# Side-chain changes at a nanobody interface with a Deinococcus protein

The target was a peptidoglycan-binding domain-containing protein from Deinococcus, possibly a single domain of it. Its site combined helical residues, including A28, L29, R51, R55 and A56, with loop residues L31, P32, V61 and A76 through D82.

Target sequence: MPFGRTLKLQDNRLNGPDVLAVQNRLIALMLPARPGQGDGWYGPVTTQTVRVFQRANGLPVTGMVDRVTWERLFSAAAQPFDAPTVP

The binder was a 122-residue nanobody, numbered sequentially rather than by an antibody scheme.

Starting sequence: QVQLVESGGGSVQAGGSLRLSCAASGSISSFKIIGWYRQAPGKQRELVAAISSGGSTRYADFVKGRFTISRDNAKNTVYLQMNSLKPEDTAVYYCKALKLDSRNPDAPYQYWGQGTQVTVSS

The predicted pose of the binder on its target:
């Protein structure tokens, strides 16, 4: 799936197959592995998870999936990252 | 300053095993994540396996249970045990480490080794 638009948190939350693909790819890069899949809606949890991914991959930590973040995220060389801990 | 040195590569027949080592000049307990990547001629570098400081592991889909990443903090070394090797595993294997910078946590340090060749003959 090619990059089609910048994904970000907004009042009318973005949804679609591109958001779902991002969420599932992020889950695939988490340490430890987590069960489940994305819901297809770009919310605050997705925003924070993108920030963690960006930090681990040396990208600007914006919480938005621009073209550079998209291309890195779907690269086979993407750097895995620690999943947030749950209390 | 951290240096990573890979070793243990070589030539092996299909179905064979190799154990790669990645020795660090500093303590590996300070790295957030350490991983193995590989690059075959004409292909992009790809993740093989990663291990976190807490011991959690992640493997690329093509590994299919054949490889195991592990760490030995006392020896400052990370290992990749490769079993059931196939010709398509032929590549240069690189060790990579990610370290957080406490002064600038949004710009972590990334360290790469120079690579070790693995060649698997049919």
């Amino acid at each position: 799936m090619p990059f089609g638009r910048t994904l970000k948190l907004q009042d009318n939350r973005l949804n679609g197959p591109d958001v779902l693909a991002v969420q599932n790819r992020l889950i695939a890069l988490m340490l430890p592995a987590r069960p489940g899949q994305g819901d297809g809606w770009y919310g605050p949890v997705t925003t924070q998870t993108v920030r963690v991914f960006q930090r681990a991959n040396g990208l600007p930590v914006t919480g938005m999936v621009d073209r550079v973040t998209w291309e890195r995220l779907f690269s086979a060389a993407a750097q895995p990252f620690d999943a947030p801990t749950v209390p | 300053q951290v240096q990573l040195v890979e070793s243990g590569g070589g030539s092996v027949q299909a179905g064979g095993s190799l154990r790669l080592s990645c020795a660090a000049s500093g303590s590996i307990s300070s790295f957030k994540i350490i991983g193995w990547y590989r690059q075959a001629p004409g292909k992009q570098r790809e993740l093989v396996a990663a291990i976190s400081s807490g011991g959690s592991t992640r493997y690329a889909d093509f590994v299919k249970g054949r490889f195991t990443i592990s760490r030995d903090n006392a020896k400052n070394t990370v290992y990749l045990q490769m079993n059931s090797l196939k010709p398509e595993d032929t590549a240069v294997y690189y060790c990579k480490a990610l370290k957080l910078d406490s002064r600038n946590p949004d710009a972590p340090y990334q360290y790469w080794g120079q690579g070790t060749q693995v060649t698997v003959s049919s």

Every reported effect rests on a computed assessment of a predicted structure, and nothing was measured. Each variant was made from, and compared with, the best design so far, called the parent.

## CDR3 and CDR2 against the target's helices

The first change, L98->P, replaced a CDR3 leucine that rested against target A56. It was predicted to be strongly deleterious, and the starting design remained the parent. No reliable binding arrangement emerged. Proline restricts the backbone and lacks an amide hydrogen, so it may have distorted the loop besides removing the leucine contact.

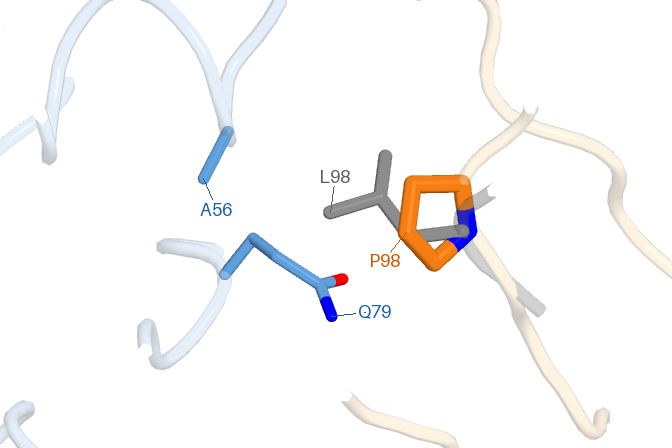
L98->P with target A56 and Q79; in the close-ups, the old side chain is gray, the new one orange and the target blue. The close-ups each come from a single predicted structure, whose polar contacts are dashed; the text goes by what most predictions agree on, which may be fewer bonds.

R58->S and P108->V came together. In CDR2, R58 had lain against target A28 and L31 and hydrogen-bonded to the A28 backbone, while P108 in CDR3 had touched target R55. The calculation disfavored the pair, which was dropped. The complex could not be modelled with confidence. Serine may have been too short to cover the hydrophobic surface, but either change could have been responsible.

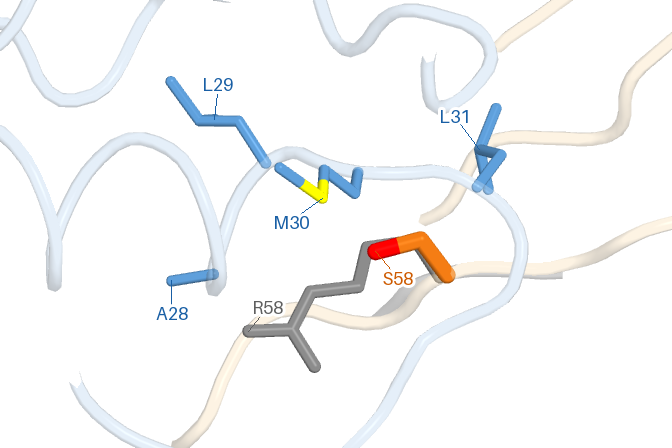
R58->S with target A28, L29, M30 and L31.

L100->Y altered a CDR3 residue with no consistent target contact. Predicted affinity increased greatly, and this variant became the parent. The tyrosine lay against target R55. An aromatic ring offers a broad face for arginine's flat, charged end, which plausibly supplied a contact that leucine had not made.

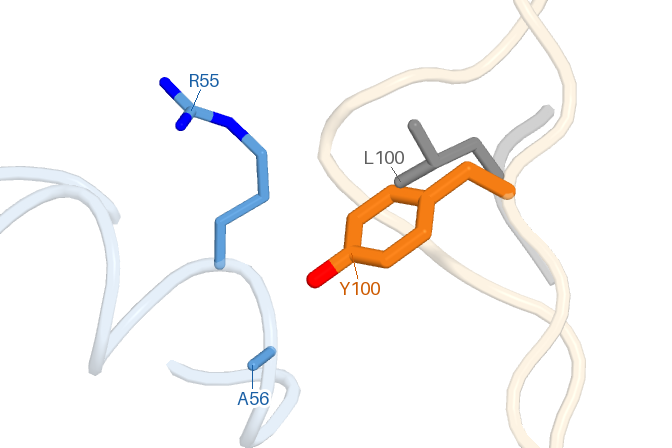
L100->Y with target R55 and A56.

## The loops around target L31 and Q79

I33->V shortened a CDR1 side chain that touched target L31 and F81. The calculation strongly disfavored it, and isoleucine stayed. The binder's placement became uncertain. Valine is only one carbon smaller, suggesting that this hydrophobic patch required a close fit.

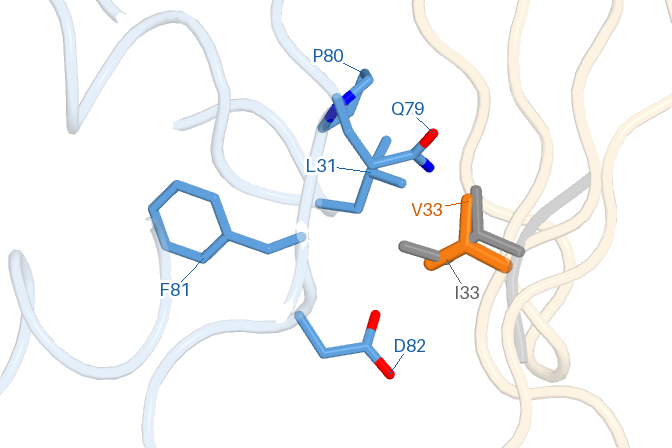
I33->V with target L31, Q79, P80, F81 and D82.

The next variant combined I33->W, at that same patch, with R58->S, which removed the arginine beside target A28 and L31. Predicted affinity fell sharply, so neither was kept. Again there was no dependable model of the complex. Tryptophan may have crowded the patch, though its effect could not be separated from the serine's.

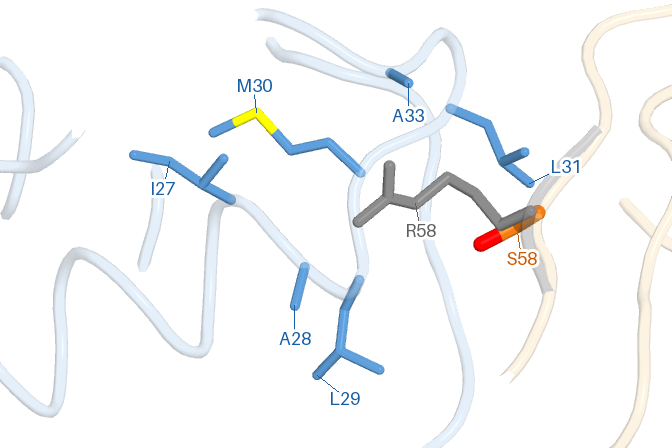
R58->S, with the variant laid onto the earlier design's pose, beside target I27, A28, L29, M30, L31 and A33.

S56->I enlarged a CDR2 residue that contacted target L31 and P32. This was predicted to be highly deleterious and was discarded. Isoleucine reached the same target residues, but binder I33 lost its contact with L31. The branched side chain may have disturbed the neighboring fit, despite suiting the surface chemically.

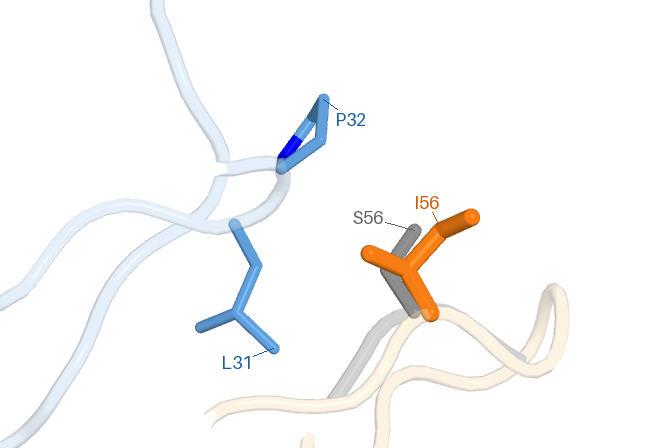
S56->I with target L31 and P32.

R58->L was paired with Q110->N. The arginine had touched target A28 and L31, with a hydrogen bond to the A28 backbone, whereas Q110 in CDR3 had no persistent partner. The calculation favored this variant, making it the new parent. L58 nestled against target L29, L31 and P80, while N110 only grazed target Q79. Binder Y100 also reached target A56, and binder P108 loosened from target R55. Leucine's match to nonpolar surroundings was a plausible explanation, although neither change was tested alone.

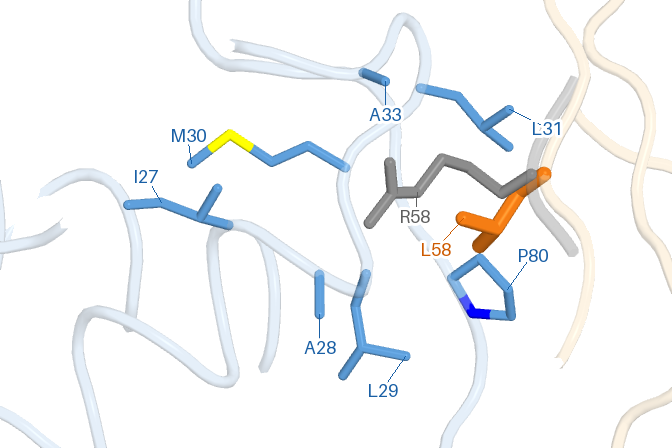
R58->L with target I27, A28, L29, M30, L31, A33 and P80.

S56->R and K96->W replaced the serine beside target L31 and P32 and a CDR3 lysine that hydrogen-bonded to target Q79. Predicted affinity decreased steeply, leaving the parent in place. No trustworthy placement was found. Either added bulk or the loss of lysine's hydrogen bond could have contributed.

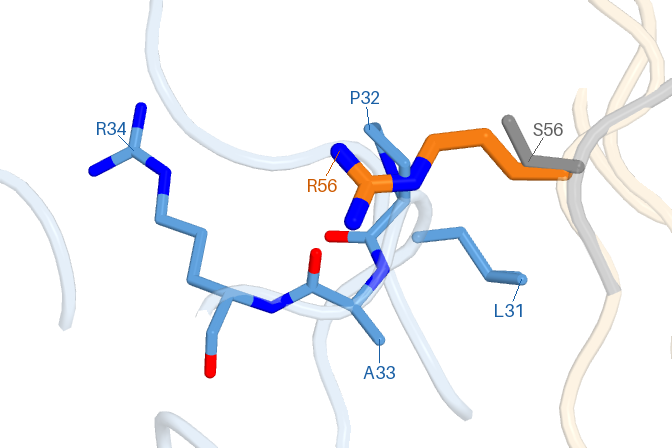
S56->R, with the variant laid onto the earlier design's pose, beside target L31, P32, A33 and R34.

K96->S changed the lysine bonded to target Q79 on its own. It was strongly disfavored by the calculation, and lysine was retained. Serine scarcely reached Q79. Binder Y37 still touched Q79 but lost its hydrogen bond there and its contact with target A77, and the salt bridge from binder K32 to target D82 disappeared. Binder I33 and S52 gained contacts with target P80 and L31, respectively, apparently without compensating. Lysine's long reach seemed to support the wider polar network.

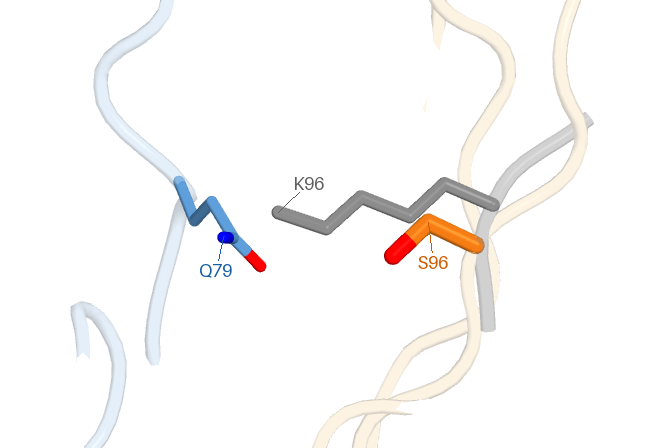
K96->S with target Q79.

## CDR3 along target R55

Y100->M and D106->S were introduced together. Y100 had rested on target R55 and A56, while D106 had formed a salt bridge with R55 and touched target V61. The combination was predicted to be neutral and was not carried forward. Methionine preserved the contacts at position 100, and serine made no lasting ones. A long, flexible side chain apparently could stand in for the ring, unless the two changes offset each other.

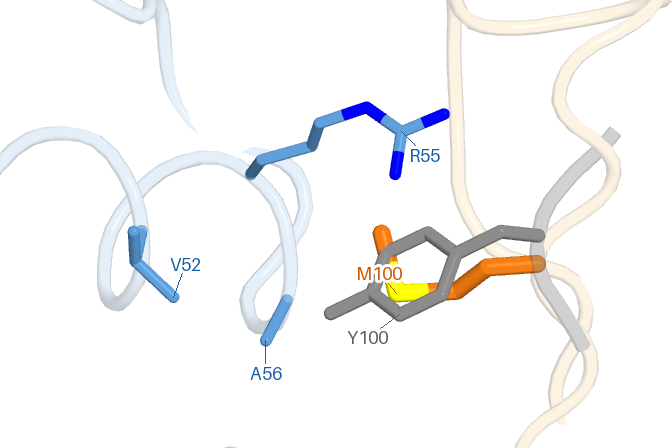
Y100->M with target V52, R55 and A56.

D106->Y replaced only the aspartate contacting target R55 and V61. Predicted affinity was essentially unchanged, so the parent stood. Tyrosine brushed V61, and the backbone of binder P105 gained a hydrogen bond to R55. The salt bridge appeared dispensable, perhaps because arginine could find other partners in the loop.

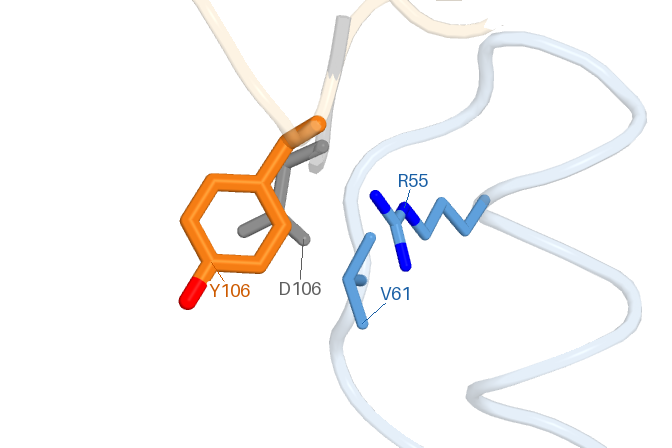
D106->Y with target R55 and V61.

P108->A changed a proline that now only skimmed target R55 and A56. It was predicted to be beneficial, and the variant became the parent. Alanine settled against R55, which gained hydrogen bonds to the backbone of binder D101, N104 and P105. Binder D106 lost its salt bridge to R55, binder Y100 left target A56, and binder S56 left target L31. Replacing proline's ring with a small methyl group may have let the loop close around the arginine.

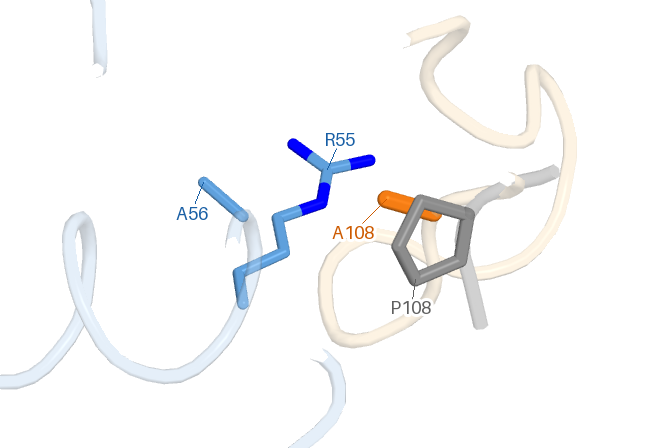
P108->A with target R55 and A56.

N104->D added a negative charge to a residue whose backbone hydrogen-bonded to target R55. The calculation showed no real preference, and asparagine stayed. The bond persisted, as expected for an interaction that did not use the side chain.

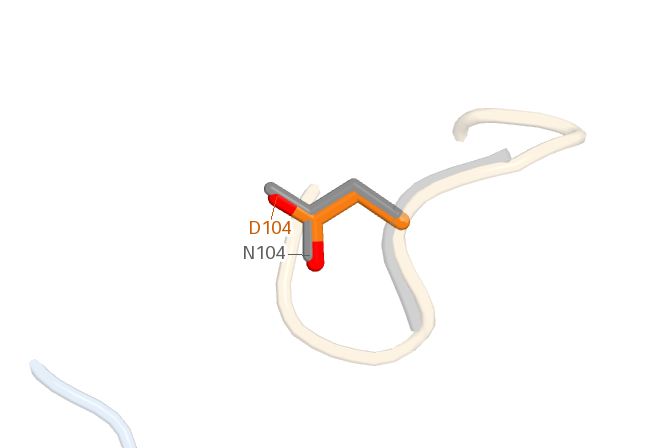
N104->D, with no target residue close enough to be drawn.

D106->V replaced an aspartate that now formed a salt bridge with target R51 and still touched target V61. This was predicted to be neutral and was not adopted. Valine kept the V61 contact without the charge. Salt bridges exposed to water often contribute little, which may have applied here.

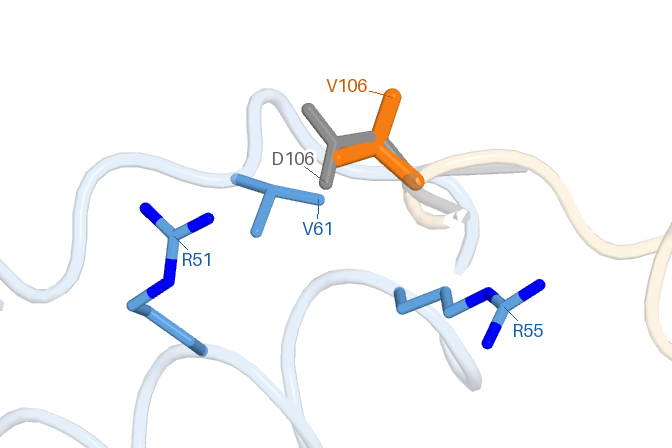
D106->V with target R51, R55 and V61.

## The CDR loops across the site

K32->S and L98->F altered a CDR1 lysine salt-bridged to target D82 and the leucine touching target A56 and Q79. Predicted affinity decreased, and both were set aside. Serine hydrogen-bonded to D82, and phenylalanine kept the leucine's partners. Binder I33 gained contact with target P80, but binder N110 lost a hydrogen bond it had been making to the target A56 backbone. The missing charge, the larger ring or both might have explained the decline.

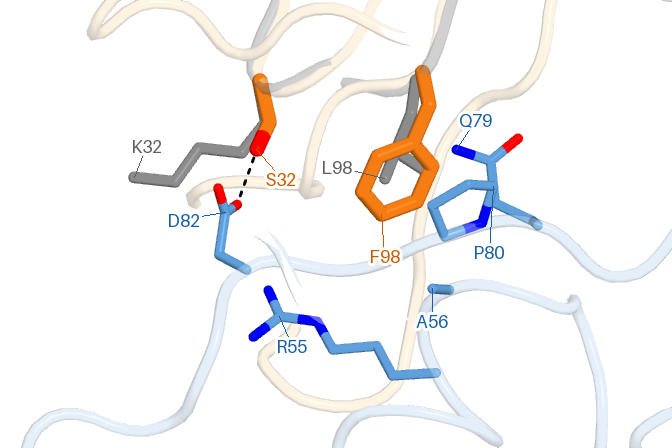
L98->F and K32->S with target R55, A56, Q79, P80 and D82.

G54->S, at a CDR2 position with no regular target contact, was combined with N104->D, at the residue whose backbone bonded to target R55. Predicted affinity hardly moved, and the parent was kept. S54 found no steady partner and D104 preserved the backbone bond, consistent with neither side chain engaging the target.

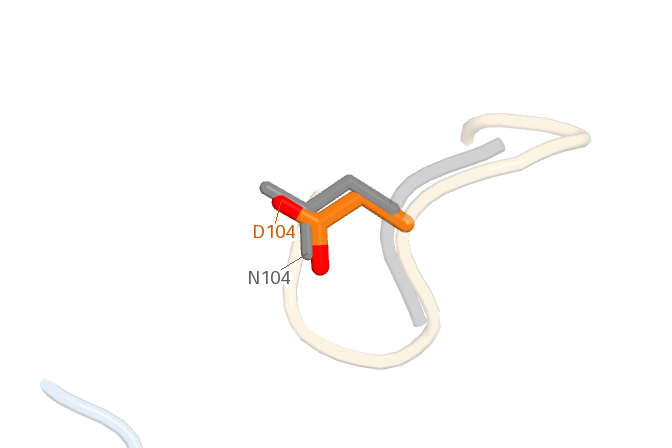
N104->D in the paired variant, with no target residue near enough to be drawn.

## The interface as a whole

The best design carried L100->Y, R58->L, Q110->N and P108->A. The calculation strongly favored it over the start and modelled its interface confidently.

Final sequence: QVQLVESGGGSVQAGGSLRLSCAASGSISSFKIIGWYRQAPGKQRELVAAISSGGSTLYADFVKGRFTISRDNAKNTVYLQMNSLKPEDTAVYYCKALKYDSRNPDAAYNYWGQGTQVTVSS

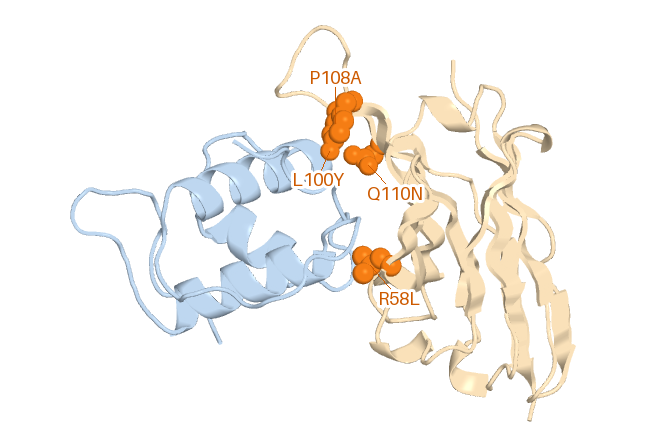
The final complex, with the target pale blue, the binder pale orange and side chains that differ from the start as orange spheres.

Around target L29, L31, P80 and F81, the predictions favored closely fitted aliphatic side chains: isoleucine at binder position 33 and, with less direct evidence, leucine at 58. Beside them, serine was preferred to a larger residue at binder position 56.

Along target Q79 and D82, they favored long polar side chains, most clearly binder K96. Binder Y37 also hydrogen-bonded to Q79, and binder K32 paired with D82. Framework E46 and L47 met target A76 but, like Y37, were never varied.

At target R55, they favored tyrosine at binder position 100, which also hydrogen-bonded to target D82 in the final model, with methionine a possible substitute. Alanine at binder position 108 suited a loop that offered its backbone to R55. Binder positions 104 and 106 were tolerant, with no evident need for negative charge.

The predictions argued against shortening binder I33 or K96, enlarging S56, or putting proline at 98. Serine at 58 or 32 and phenylalanine at 98 were also suspect, though they were tested only alongside other changes.